Minibinder variants against the ADAMTS10 disintegrin domain

Target, the disintegrin domain of human ADAMTS10 (a disintegrin and metalloproteinase with thrombospondin motifs 10): QDFVYPTVAPGQAYDADEQCRFQHGVKSRQCKYGEVCSELWCLSKSNRCITNSIPAAEGTLCQTHTIDKGWCYKRVCVPFGSRPEGV

Starting minibinder, 90 residues: GVDDFYHLFKFIASQIDYMGESMKRKGIPKKEIKRVINRFKRRLYKIYNKVNRLLKDGKLSKKKLKKAIRQQKKLLKDLFKTYYEYAALQ

The site takes in the target's N-terminal loop from Phe3 to Ala9, a largely nonpolar patch around Pro10, Tyr14 and Phe22, and loop residues including Asn52, Ile54 and Arg75. The binder lays helix 1 across it, while helix 3 meets target Phe22 to His24, Asn52 and Ile54, and helix 2 touches target Phe3.

All structures and outcomes here are computed, with each effect judged by how a structure prediction model rates the interface and nothing measured in a lab. Each trial makes one mutation in the incumbent, the best binder so far.

1. His7 to Trp makes the design far less likely to bind, by the model. In helix 1, the histidine sits against target Pro6, Ala13 and Tyr14, whereas the tryptophan variant cannot be placed reliably. The larger ring probably does not fit this space.

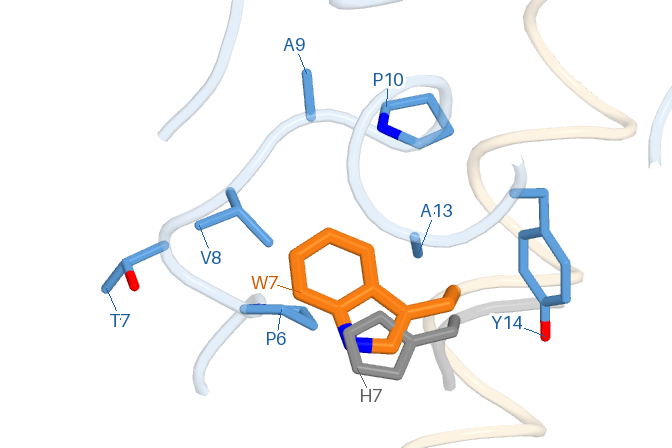
His7 to Trp, with the old side chain in gray, the new one in orange and target residues, including Pro6, Ala13 and Tyr14, in blue. In every panel, a dashed line is a polar contact in that particular model; a bond that most other predictions lack is treated as absent in the text.

2. Tyr84 to Ser leaves the predicted chance of binding about the same. The helix 3 tyrosine hydrogen-bonds to target Gln23 and His24 and rests against His24 and Asn52. Serine bonds to target Asn52 instead, and binder Phe80 picks up target Ile54, which may offset the loss of the ring.

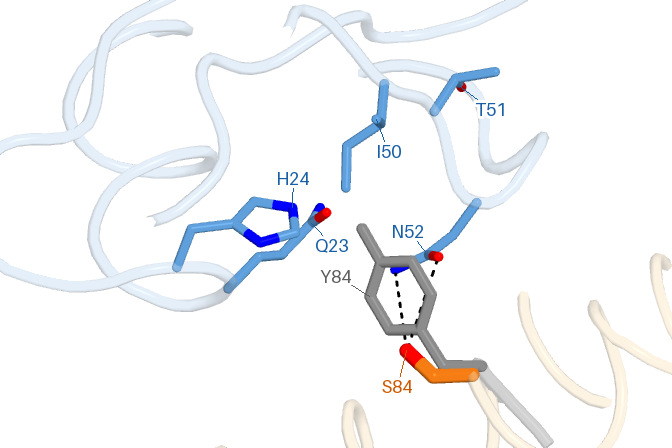
Tyr84 to Ser, with target Gln23, His24 and Asn52.

3. Arg25 to Glu yields a design about as likely to bind, by the model. A like-charge pairing between this helix 1 position and target Arg75 becomes a salt bridge. However, hydrogen bonds from binder Lys10 to target Gly86 and from binder Tyr18 to target Glu58 disappear, perhaps cancelling the benefit.

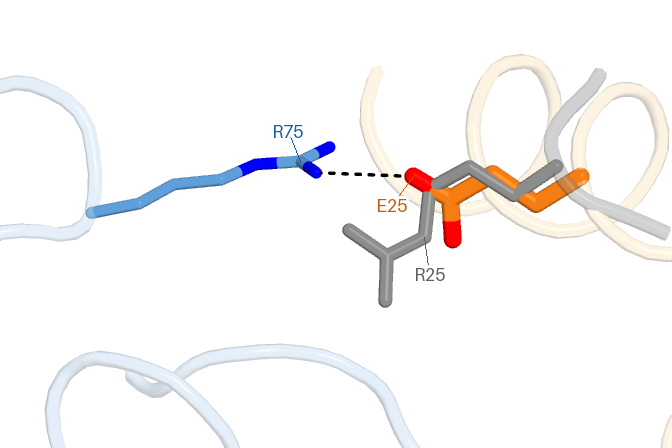
Arg25 to Glu, with target Arg75.

4. Asp3 to Val has no clear effect on predicted binding. Neither side chain keeps a steady hold on the target from the start of helix 1, and added packing by binder Tyr18 and Tyr84 brings no evident advantage.

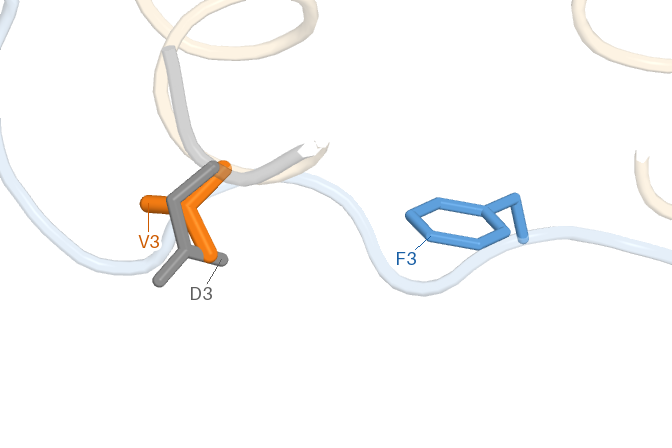
Asp3 to Val, with target Phe3.

5. With Leu76 to Ile, the model finds binding less likely. Both isomers reach target Phe22 from helix 3, but binder Phe80 shifts off that ring toward target Ile54, and the backbone of binder Leu8 loses its hydrogen bond to target Tyr14. Branching closer to the backbone may unsettle the surrounding fit.

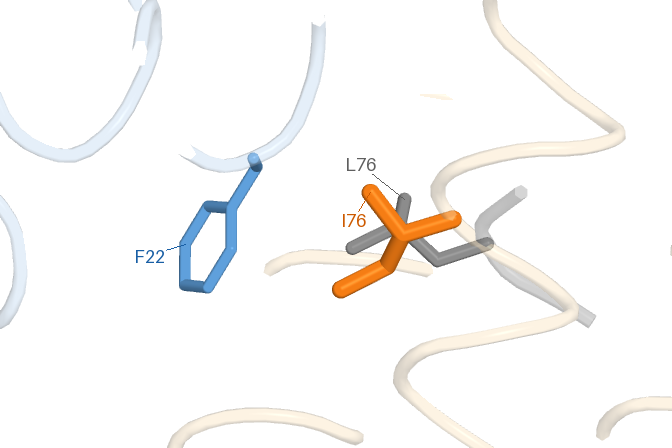
Leu76 to Ile, with target Phe22.

6. Arg25 to Trp lowers the modelled likelihood of binding. The like charge near target Arg75 is gone, but tryptophan finds no lasting partner. Binder Tyr48 takes over from Phe9 at target Tyr5, and the hydrogen bonds to target Gly86 and Glu58 are lost. Glutamate sheds those same bonds at no net cost, so they are at most part of the explanation.

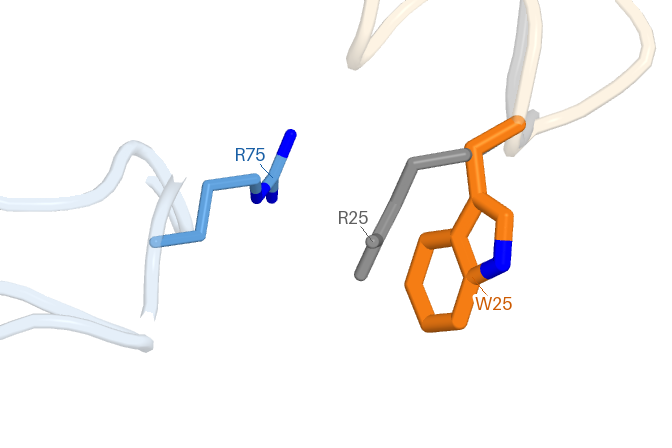
Arg25 to Trp, with target Arg75.

7. After Lys10 to Met, the design is far less likely to bind, by the model. The helix 1 lysine lies along target Tyr5, Pro6 and Pro10 and hydrogen-bonds to the target backbone at Pro6, Val8 and Gly86. Methionine has similar reach but no donor group, which may be why the model finds no dependable arrangement for the complex.

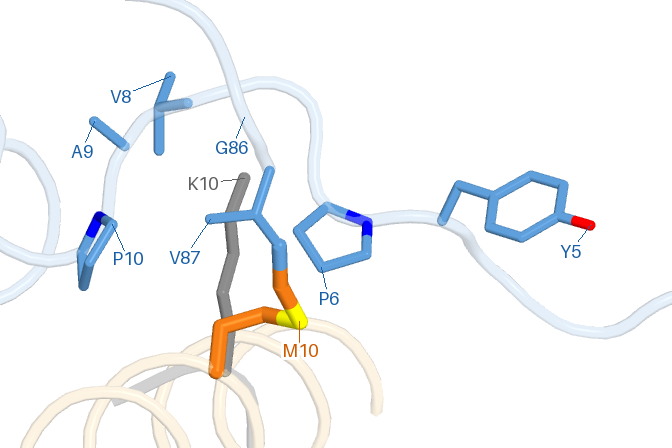
Lys10 to Met, with target Tyr5, Pro6, Val8 and Gly86.

8. Arg25 to Gln comes out less likely to bind in the prediction. Glutamine removes the like charge and only grazes target Arg75. Farther away, binder Phe80 leaves target Phe22, and binder Tyr84 loses its hydrogen bonds to target Gln23 and His24. These losses may matter, though the local contacts do not explain them.

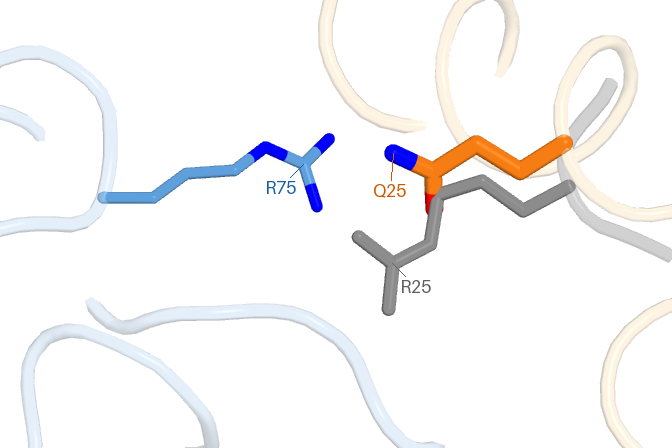
Arg25 to Gln, with target Arg75.

9. Lys10 to Ala makes predicted binding far less likely. Alanine retains only the packing against target Pro6, with none of the lysine's hydrogen bonds. Since methionine also fares badly, the amino group's hold on the target backbone seems to be what counts.

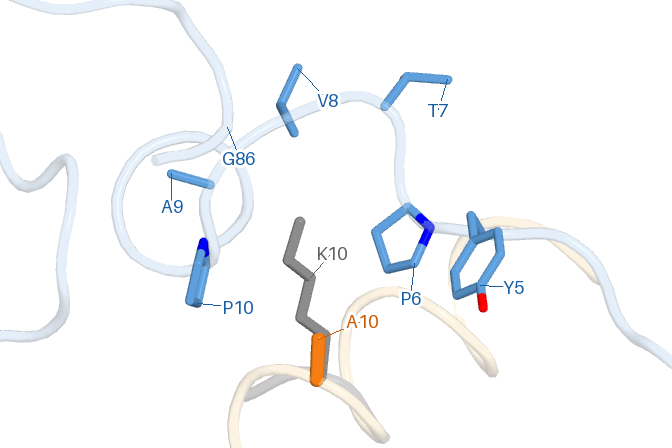
Lys10 to Ala, with target Tyr5, Pro6, Val8 and Gly86.

10. His7 to Asn gives a design the model considers far less likely to bind. No trustworthy pose replaces the histidine's fit among target Pro6, Ala13 and Tyr14. Taken with tryptophan, this smaller polar residue suggests that the spot needs a ring of about histidine's size.

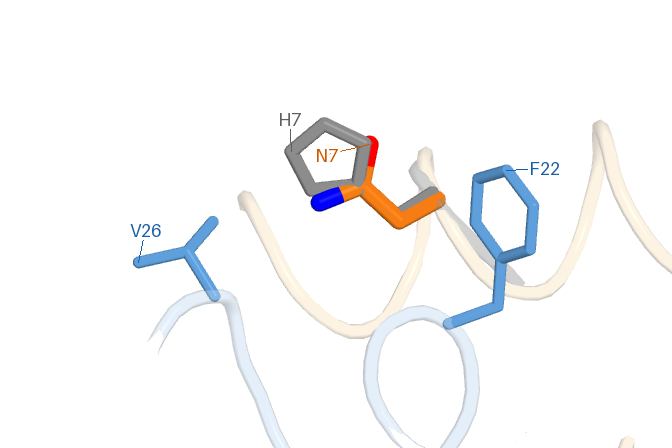
His7 to Asn, with the old binder laid onto the new pose and target Phe22 and Val26 drawn.

11. Tyr84 to Ile sharply reduces the computed likelihood of binding. The tyrosine engages target Gln23, His24 and Asn52, while the variant's placement is uncertain. Because serine is tolerated, losing the ring is an unlikely cause, and a branched side chain unable to hydrogen-bond may simply suit this polar patch poorly. The starting design is still the incumbent.

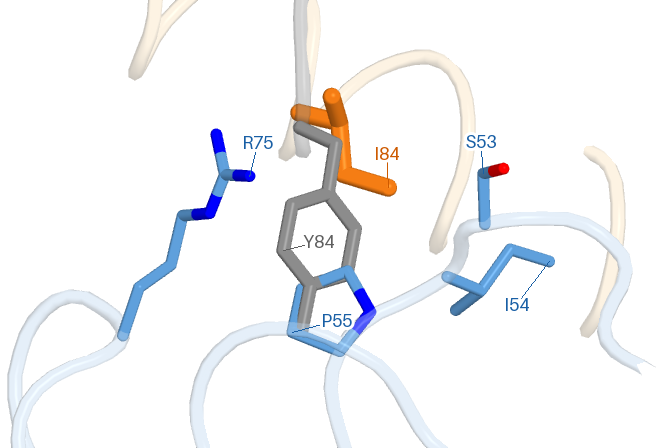
Tyr84 to Ile, with the old binder laid onto the new pose and target Ser53, Ile54, Pro55 and Arg75 drawn.

12. Asp3 to Met makes the design slightly more likely to bind, by the model, and it becomes the incumbent. Where aspartate has no stable contact, methionine settles against target Val4 and Pro6. Its long, flexible side chain apparently reaches nonpolar surface that valine cannot.

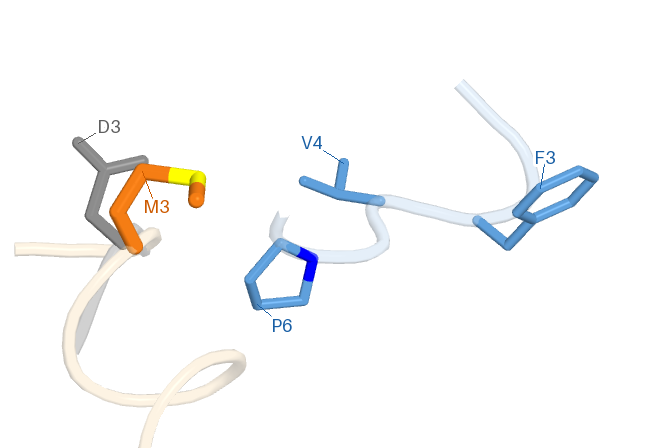
Asp3 to Met, with target Phe3, Val4 and Pro6.

13. With Tyr18 to Ser, binding is more likely by the model, and the mutation joins Met3 in the incumbent. The helix 1 tyrosine leans on target Ile54 and Pro55 and hydrogen-bonds to Glu58, whereas serine merely brushes Ile54. Binder His7 gains contact with target Val8, so removing bulk may let the helix seat better.

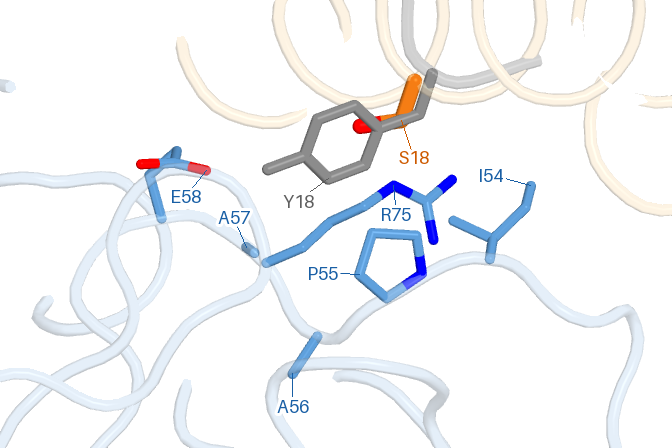
Tyr18 to Ser, with target Ile54, Pro55 and Glu58.

14. Lys56 to Tyr leaves the design about as likely to bind, by the model, and is not kept. Both residues touch target Gln1 from helix 2, and tyrosine adds hydrogen bonds to the backbone of target Asp2 and Phe3. Bonds to a possibly mobile chain end may be worth little, and binder Tyr84 also loses its bond to target Gln23.

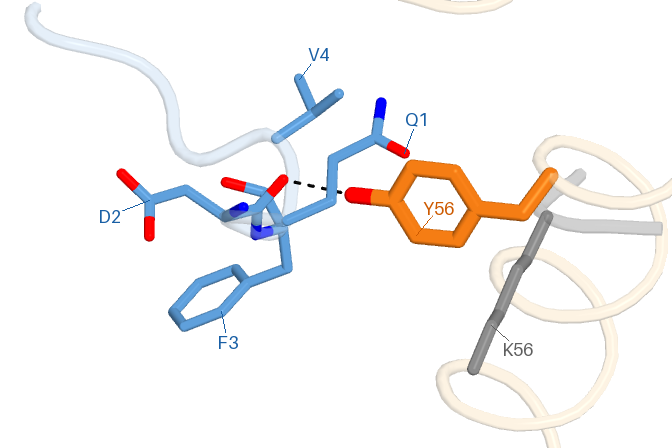
Lys56 to Tyr, with target Gln1, Asp2 and Phe3.

15. Ser22 to Met raises the predicted likelihood of binding and is carried forward. The helix 1 serine skims target Ser53, Ile54 and Arg75, yet methionine has no persistent target partner, so the contacts do not explain the gain. Methionine's greater preference for helices is one possible reason.

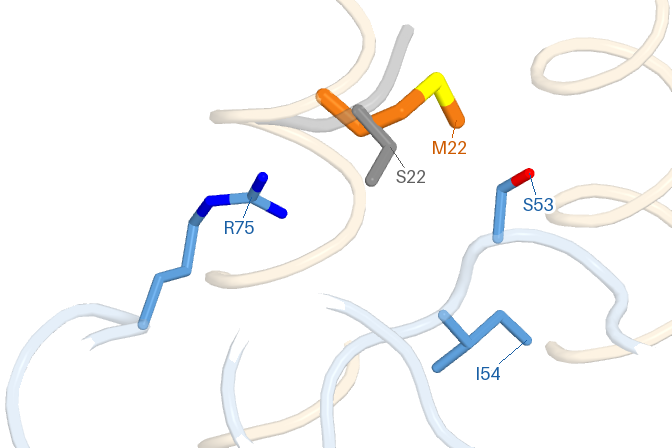
Ser22 to Met, with target Ser53, Ile54 and Arg75.

16. Tyr83 to Met makes no clear difference to modelled binding, and the incumbent stands. Methionine preserves the helix 3 contact with target Ile54 and adds target Asn52, while packing elsewhere is both gained and lost. Nonpolar bulk seems sufficient here.

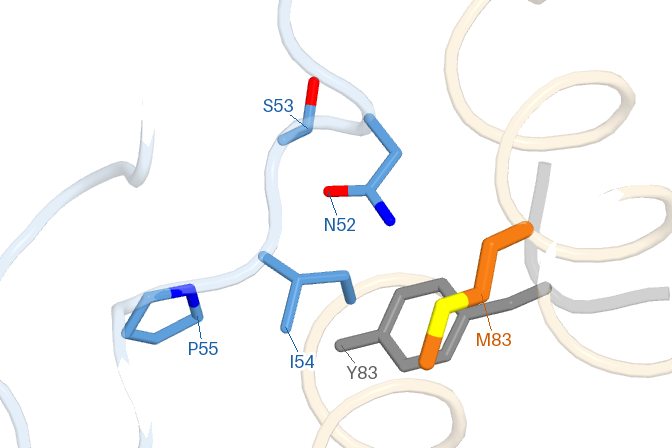
Tyr83 to Met, with target Asn52 and Ile54.

17. After Phe80 to Leu, the model rates binding about equally likely, so phenylalanine stays. The helix 3 ring spans target Phe22, Gln23 and Ile54, while leucine holds only Phe22, which may be the contact that matters. The start of binder helix 1 also trades packing on target Val4 and Pro6 for Phe3.

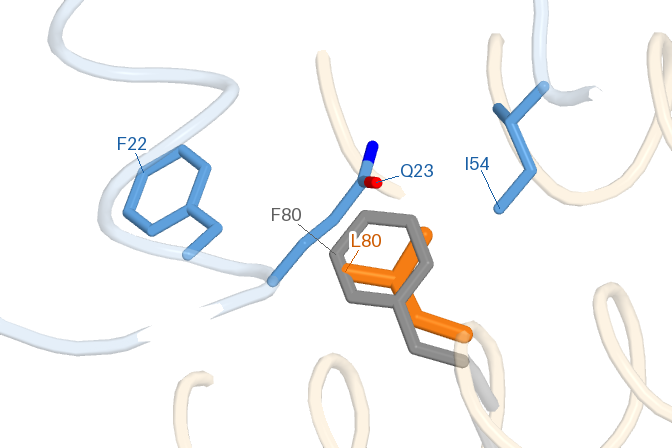
Phe80 to Leu, with target Phe22, Gln23 and Ile54.

The best design in the series combines Asp3 to Met, Tyr18 to Ser and Ser22 to Met, and by the model it is far more likely to bind than the start.

Final sequence: GVMDFYHLFKFIASQIDSMGEMMKRKGIPKKEIKRVINRFKRRLYKIYNKVNRLLKDGKLSKKKLKKAIRQQKKLLKDLFKTYYEYAALQ

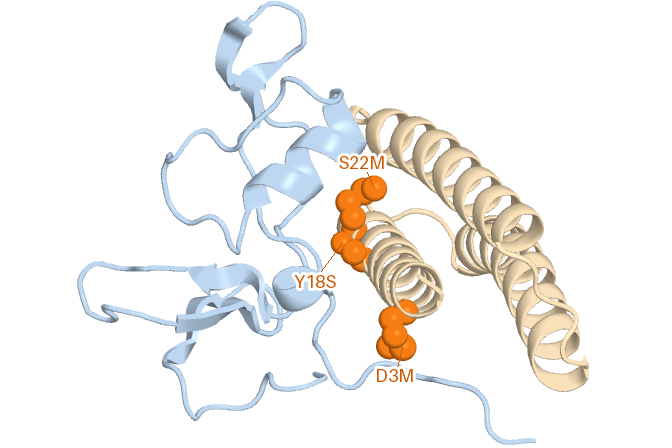
The whole final complex, with the target in pale blue, the binder in pale orange and side chains that differ from the start as orange spheres.

The predictions favor a binder anchored by helix 1, with His7 fitted among target Pro6, Val8, Ala13 and Tyr14, and Lys10 donating hydrogen bonds to the target backbone. Binder Leu8 and Phe11 cover target Tyr14 and Phe22, though neither is varied here. Along the same helix, the model prefers a small residue such as serine at 18, methionine at 22 and, slightly, a long nonpolar side chain at 3.

On helix 3, the predictions favor leucine at 76 against target Phe22. They accept phenylalanine or leucine at 80, tyrosine or methionine at 83, and a hydroxyl-bearing tyrosine or serine at 84. They weigh most heavily against tryptophan or asparagine at binder position 7, methionine or alanine at 10, and isoleucine at 84, and less heavily against isoleucine at 76 and tryptophan or glutamine at 25. A salt bridge to target Arg75 or extra hydrogen bonds to the target's N-terminus bring no clear predicted gain.